A binder at this site on N(4)-acetylcytidine amidohydrolase has to cover aromatic and aliphatic side chains while satisfying the charged groups and strand backbone that lie among them. Burying nonpolar surface is generally favorable, but burying a polar group without a partner has a cost.

The target sequence: MQPNDITFFQRFQDDILAGRKTITIRDESESHFKTGDVLRVGRFEDDGYFCTIEVTATSTVTLDTLTEKHAEQENMTLTELKKVIADIYPGQTQFYVIEFKCL

The starting nanobody: EVQLVESGGGVVQPGGSLRLSCAASGFTISTNLMYWYRQAAGIERELIASIDSDGTTTYVDSVKGRFTISRDNSENTMYLQMNSLRAEDTGLYYCTAVDERIAAIGPKEDLMYWGQGTLVTVSS

Structure prediction before any mutation:
């Protein structure tokens, strides 16, 4: 059995499968994905495979370059998203955006 | 400063019951995703139950109908009621928590808080 390449919280599984969630923001440890990569996706909680995605774009952002689109994908306002990132990742300034589609 | 402390483990016969507690300090559990994991000797931790901030629960098949996860926000404590215990339930039981807002960024294991575990032994 091939291991999963990336995980999401289980609460996002339905959104990913339905195509409602197509963006994820990651830190440097997950900065190696490239457009065209085909990734096995698992639930963070149990590593259970639930779909395969294709990376459609990658980019980097800072707190200052986050957009309303990023925030909508995380079910937050932009102000909330910036605060959450600052609270949870103090001292980190660069984040990695992965856009994807469910295959 | 953040701590999760499990208690309520012990030795019990098959068919018995135990209630585990997970007392949190240094943060408020009401806005956290919370989980129970267990680890038998020599294998990786396995998820057994989850509860999110709105009270939605999930269980792995092996414990459905026997275990109930719950929490009391006023006591800042999560519980696991374990009924109809089996020998296969023997293991070290951990509670974990992660700030629900972390869902804004992909999950990262080092942002989870873990307790030290409470031992449950089911033997005749």
């Amino acid at each position: 059995m091939q291991p999963n390449d990336i995980t999401f919280f289980q609460r996002f599984q339905d959104d990913i499968l339905a195509g409602r969630k197509t963006i994820t923001i990651r830190d440097e440890s997950e900065s190696h994905f490239k457009t065209g990569d085909v990734l096995r996706v698992g639930r963070f909680e149990d590593d259970g495979y639930f779909c395969t995605i294709e990376v459609t774009a990658t980019s980097t952002v800072t707190l200052d370059t986050l957009t309303e689109k990023h925030a909508e994908q995380e079910n937050m306002t932009l102000t909330e998203l910036k605060k959450v990132i600052a609270d949870i990742y103090p001292g980190q300034t660069q984040f990695y955006v992965i856009e994807f589609k469910c295959l | 400063e953040v701590q999760l402390v499990e208690s309520g483990g012990g030795v019990v016969q098959p068919g018995g019951s135990l209630r585990l507690s997970c007392a949190a300090s240094g943060f408020t559990i009401s806005t956290n995703l919370m989980y129970w994991y267990r680890q038998a000797a020599g294998i990786e931790r396995e998820l057994i139950a989850s509860i999110d901030s709105d009270g939605t629960t999930t269980y792995v098949d092996s414990v459905k109908g026997r275990f109930t996860i719950s929490r009391d926000n006023s006591e800042n404590t999560m519980y696991l009621q374990m009924n109809s215990l089996r020998a296969e339930d023997t293991g070290l039981y951990y509670c974990t928590a992660v700030d629900e807002r972390i869902a804004a960024i992909g999950p990262k294991e080092d942002l989870m808080y873990w307790g030290q575990g409470t031992l449950v032994t089911v033997s005749s």

All structures and binding effects described here are predicted, not measured. Numbering is sequential along each chain and follows no antibody scheme. Swapped positions belong to the binder, and the residues they contact belong to the target. Each variant is compared with the reference, the best design so far, which at first is the starting nanobody.

We begin in the CDR3 loop, which supplies most of the starting interface, with A to V at position 103. The alanine rests against target F9 and F12. The swap is predicted to be tolerated, with no clear gain, so the reference stays. Valine meets the same rings, suggesting that the loop in its present form can accommodate the extra bulk.

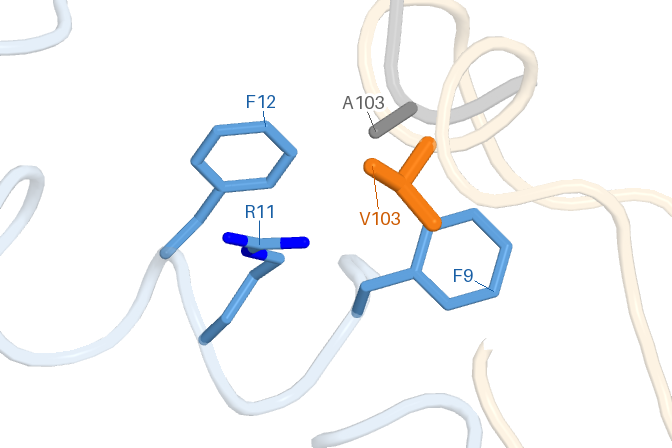
A to V at position 103, with the old side chain gray, the new one orange, and target F9, R11 and F12 blue. Throughout, dashed lines are the polar contacts of just the one model drawn; some don't hold up in repeat predictions, and the text doesn't count them.

Binder E100, also in CDR3, forms a salt bridge with target R11. Swapping E to Q at position 100 is predicted to be neutral and is not kept. Glutamine hydrogen-bonds to R11 and lies against it, which may compensate for the lost charge pair.

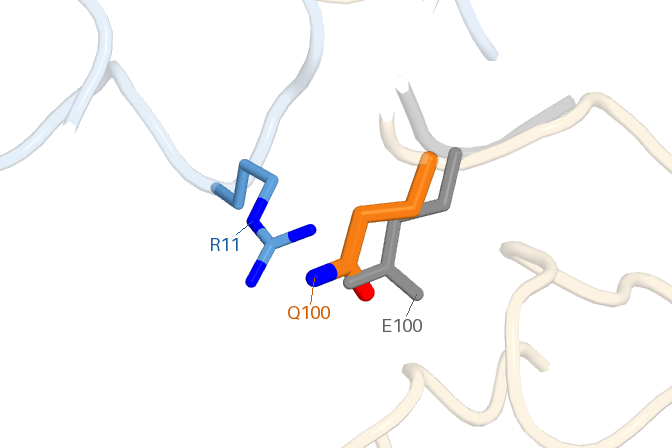
E to Q at position 100, beside target R11.

The next variant combines four CDR3 swaps: E to L at position 100, R to Y at 101, G to R at 106 and P to W at 107. In the reference, E100 pairs with target R11, R101 meets V84 and D87, G106 bonds backbone to backbone with I25, and P107 sits against T7, F8, F9 and F44. The combination is predicted to be damaging and is dropped. No reliable pose emerges, so contacts cannot explain the loss.

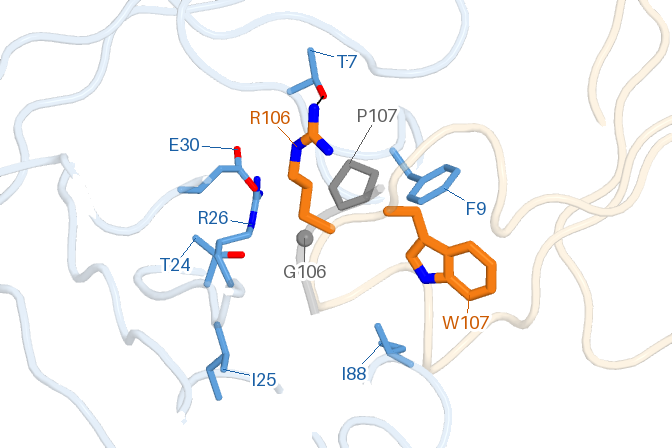
P to W at position 107 and G to R at 106, near target F9, I25 and R26.

Further along CDR3, K108 lies against target D27 and forms a salt bridge with it. K to V at position 108 is predicted to be advantageous, and this variant becomes the reference. Valine contacts target I88, while binder D52 gains contact with target R11 and binder R101 pairs with target E80. The lysine's salt bridge may have been worth less than the rearrangement its removal allows.

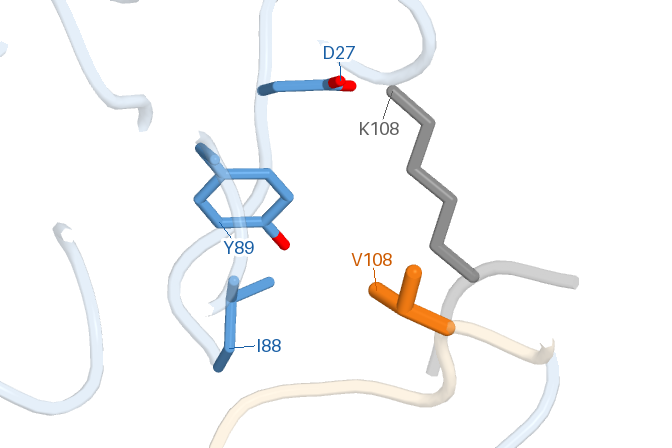
K to V at position 108, with target D27, I88 and Y89.

Now consider P to A at position 107, where the proline ring nestles against target T7, F8, F9 and F44. This is predicted to be severely damaging, and proline stays. Alanine only grazes target R26, and binder A103 loses target F12, although binder I105 gains V84. In this version of the loop, proline probably helps hold CDR3 against the aromatic patch.

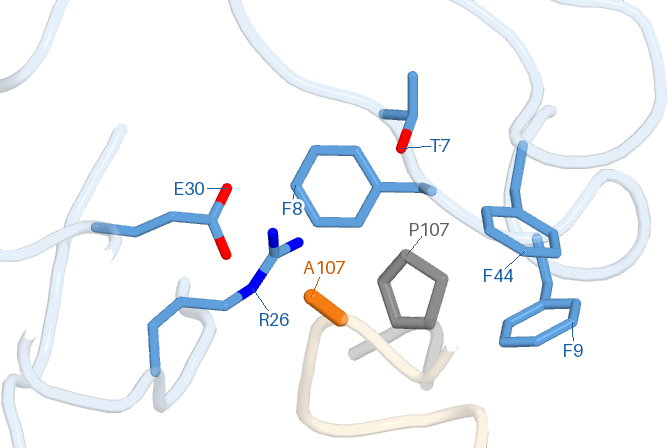
P to A at position 107, among target T7, F8, F9, R26 and F44.

Its neighbor G106 now makes only glancing contact with target F9, T24 and R26. The swap G to T at position 106 is predicted to be advantageous and is carried forward. Threonine hydrogen-bonds to target R26 and fits against R26 and I88, while binder V108 loses I88. A small side chain bearing both a hydroxyl and a methyl plausibly suits this partly polar spot.

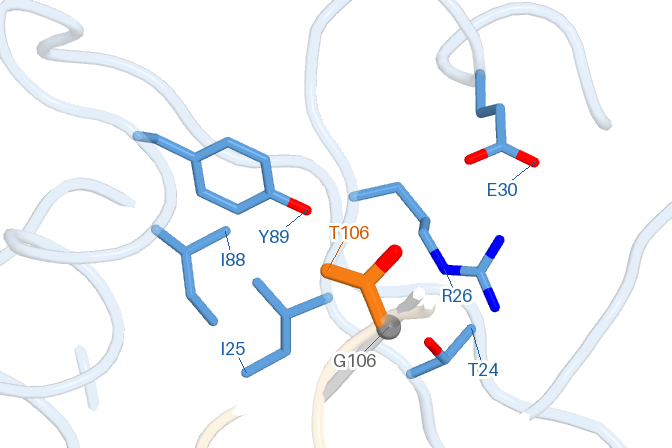
G to T at position 106, near target R26, I88 and Y89.

Another CDR3 variant makes E to R at position 100, I to M at 102, A to M at 103 and T to F at 106. The old residues contact, respectively, target R11; I88; F9 and F12; and R26 and I88. Together the swaps are predicted to be severely damaging, and none is kept. The pose is too uncertain to interpret, though repulsion from target R11 and crowding are both possible.

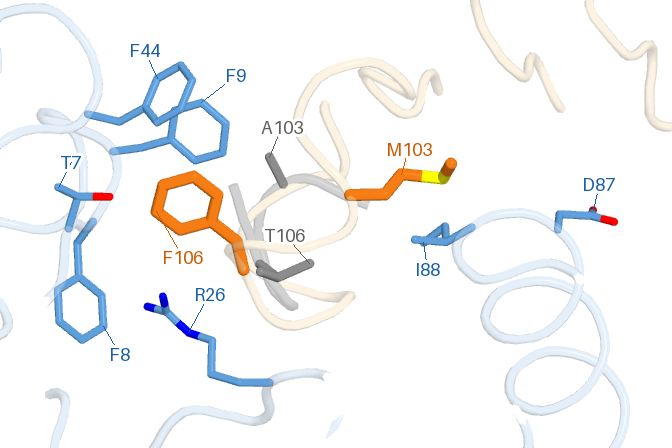
T to F at position 106 and A to M at 103, with target F9, R26 and I88.

Binder I102 leans on I88 in a target helix. With I to W at position 102, predicted binding is essentially unchanged, as is the reference. Tryptophan spreads across target V84, D87 and I88, but binder T106 trades its packing against R26 and I88 for Y89. Gains and losses may cancel.

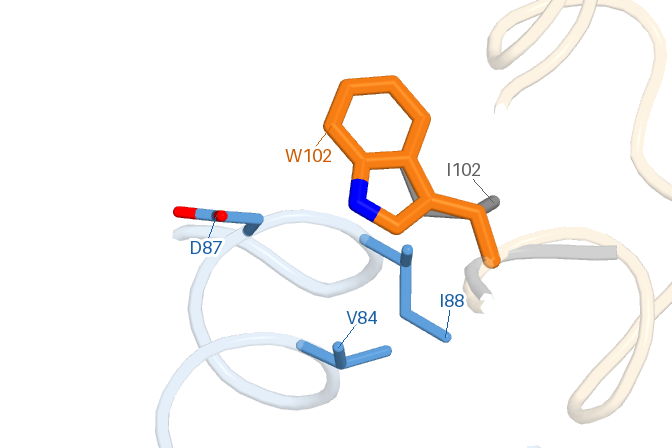
I to W at position 102, beside target V84, D87 and I88.

Next, S to H at position 50 in CDR2 joins I to V at 102, T to I at 106 and P to W at 107. S50 hydrogen-bonds to target Q10, I102 touches I88, T106 bonds to R26, and P107 covers the aromatic patch. The set is predicted to be damaging and is discarded. H50 now meets target E45, V102 moves to M76 and V84, I106 reaches I25, I85 and F95, and W107 contacts F9, R26, F44 and the I25 backbone. So many changed partners suggest a less favorable seating of the loop, with no single swap to blame.

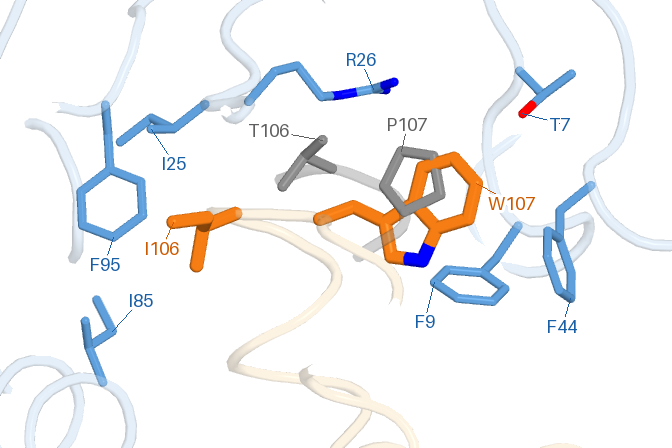
P to W at position 107 and T to I at 106, with the old binder overlaid on the new pose, near target F9, I25, R26 and F95.

Binder V108 now only brushes target F9 and I88. V to S at position 108 is predicted to be advantageous, giving a new reference. Serine itself scarcely reaches target F9 and F44, while binder T106 gains Y89 and binder E109 and M112 lose F44. These contacts do not clearly explain the gain; a small polar residue may simply suit a position with little to pack against.

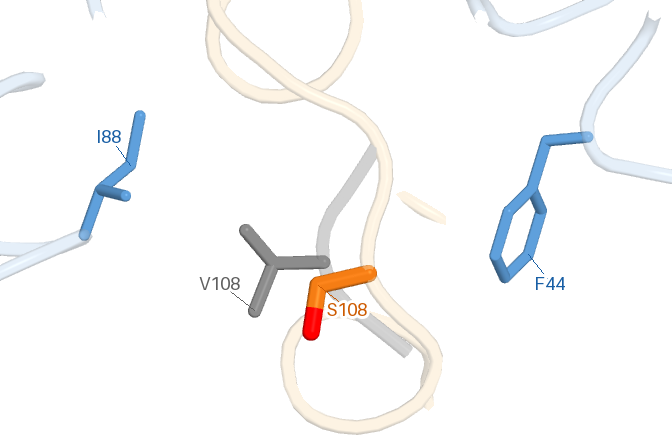
V to S at position 108, with target F44 and I88.

Take T to D at position 58 in CDR2, together with R to T at 101, T to L at 106 and S to G at 108. T58 hydrogen-bonds to target Q10, R101 touches M76 and pairs with E80, T106 bonds to R26, and S108 skims F9 and F44. This variant is predicted to be severely damaging, so the reference holds. D58 keeps the Q10 bond, T101 touches M76 and V84, L106 retains the threonine's packing, and G108 stays marginal. Losing the R26 hydrogen bond or loosening the loop with glycine could contribute, but neither is tested alone.

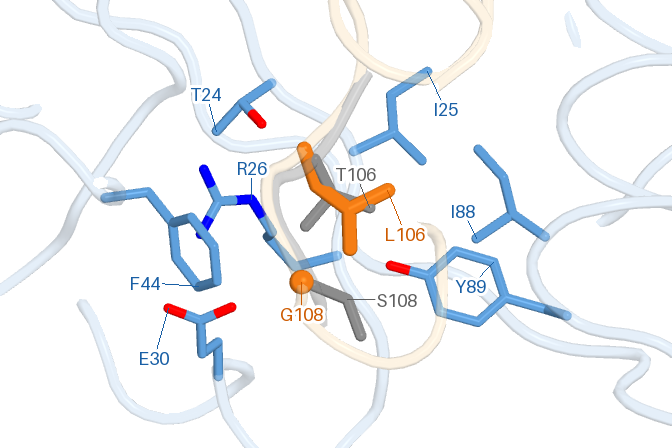
T to L at position 106 and S to G at 108, near target R26, F44, I88 and Y89.

I to R at position 102 replaces a nonpolar neighbor of target I88 with a charged one. The swap is predicted to be tolerated, leaving the reference in place. Arginine lies along target V84 and I88 and forms a salt bridge with D87, while binder T106 loses I88. That loss and the cost of desolvating the charges may offset the new contacts.

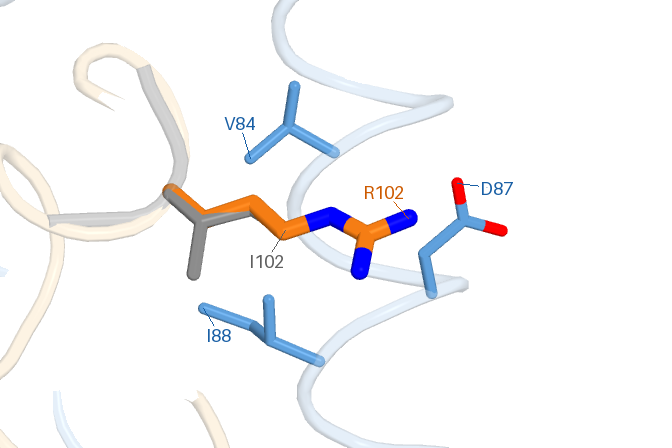
I to R at position 102, beside target V84, D87 and I88.

A further variant has T to L at position 58 and, in CDR3, P to M at 107, L to V at 111 and M to L at 112. The old residues engage target Q10, the aromatic patch, I88 and F9, respectively. These swaps are predicted to be strongly damaging and are not adopted. M107 and V111 keep the old partners, but L58 touches Q10 and E45 without a hydrogen bond, and L112 hardly reaches F44. Binder S50 and T106 also lose their bonds to target Q10 and R26, so unsatisfied polar groups are a plausible cause.

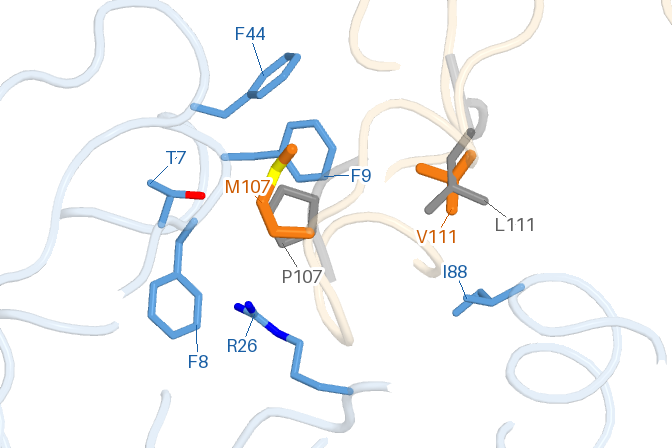
P to M at position 107 and L to V at 111, with target F8, F9, F44 and I88.

T to S at position 58 removes a methyl from a residue that hydrogen-bonds to target Q10. The prediction is neutral, and threonine is retained. Serine makes the same bond, so the methyl seems to matter little.

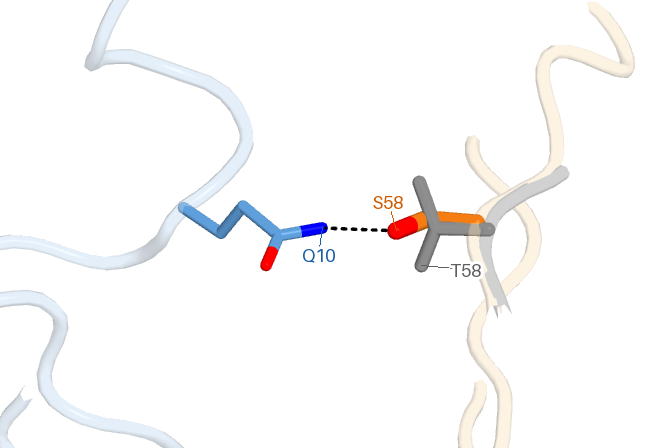
T to S at position 58, beside target Q10.

We return to A to V at position 103, where alanine still contacts target F9 and F12, now in a loop carrying T106 and S108. This time the swap is predicted to be severely damaging and is rejected. Valine only grazes F12, binder A104 loses its backbone bond to target K21, and binder R101 loses its salt bridge with E80. The altered loop apparently has less room here, so tolerance in one background need not transfer to another.

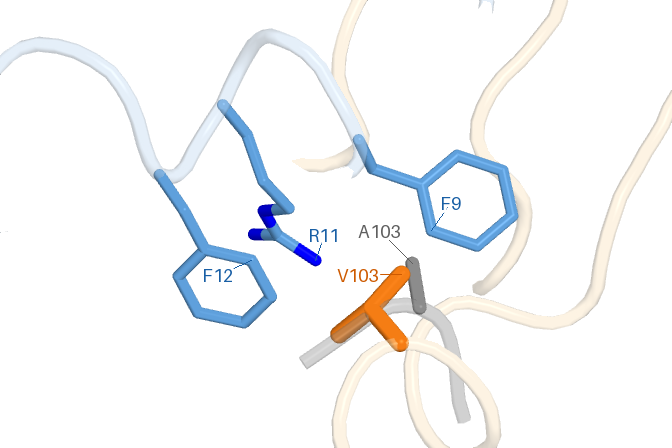
A to V at position 103, near target F9, R11 and F12.

Now combine S to T at position 53 in CDR2, R to L at 101, I to R at 102 and P to A at 107. S53 has no consistent target contact, R101 meets M76 and E80, I102 touches I88, and P107 lies against T7, F8, F9 and F44. The combination is predicted to be advantageous and becomes the reference. T53 still lacks a steady partner, L101 covers target M76, E80 and V84, and R102 pairs with D87 while touching V84 and I88. Unlike before, A107 holds F8, F9 and F44, and binder I105 gains a backbone bond to target I25. The surrounding loop may now position alanine well enough to replace proline, though no swap can be credited alone.

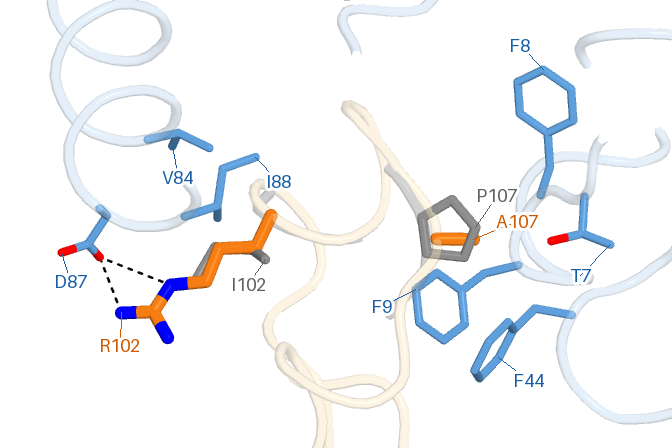
P to A at position 107 and I to R at 102, with target F8, F9, F44, V84, D87 and I88.

This variant is the best overall and is predicted to bind far better than the start. It carries T53, L101, R102, T106, A107 and S108.

Its sequence: EVQLVESGGGVVQPGGSLRLSCAASGFTISTNLMYWYRQAAGIERELIASIDTDGTTTYVDSVKGRFTISRDNSENTMYLQMNSLRAEDTGLYYCTAVDELRAAITASEDLMYWGQGTLVTVSS

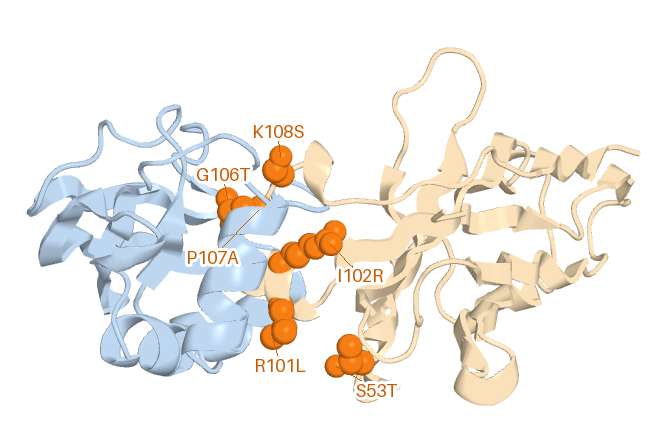
The final complex, with the target pale blue, the binder pale orange, and side chains that differ from the start as orange spheres.

The predictions favor a CDR3 that covers nonpolar surface while supplying polar partners. Compact residues suit the target's aromatic patch: alanine at binder position 103, and proline or, in a suitable loop, alanine at 107. Binder I105 bonds through its backbone to target T24 and I25, and threonine at 106 offers target R26 both packing and a hydrogen bond. Position 108 does best with a small polar serine. Facing the target helix around V84, leucine at 101 and arginine at 102 are favored as part of a combination.

Around this core, the predictions favor keeping glutamate or glutamine at 100 for target R11, hydroxyls at 50 and 58 for target Q10, and binder Y35 for target E45. Bulky residues at 106 or 107 are best avoided: every variant carrying one is predicted to be damaging, although each also carries other swaps. Even small swaps at 103 and 107 need reassessing whenever the rest of the loop changes.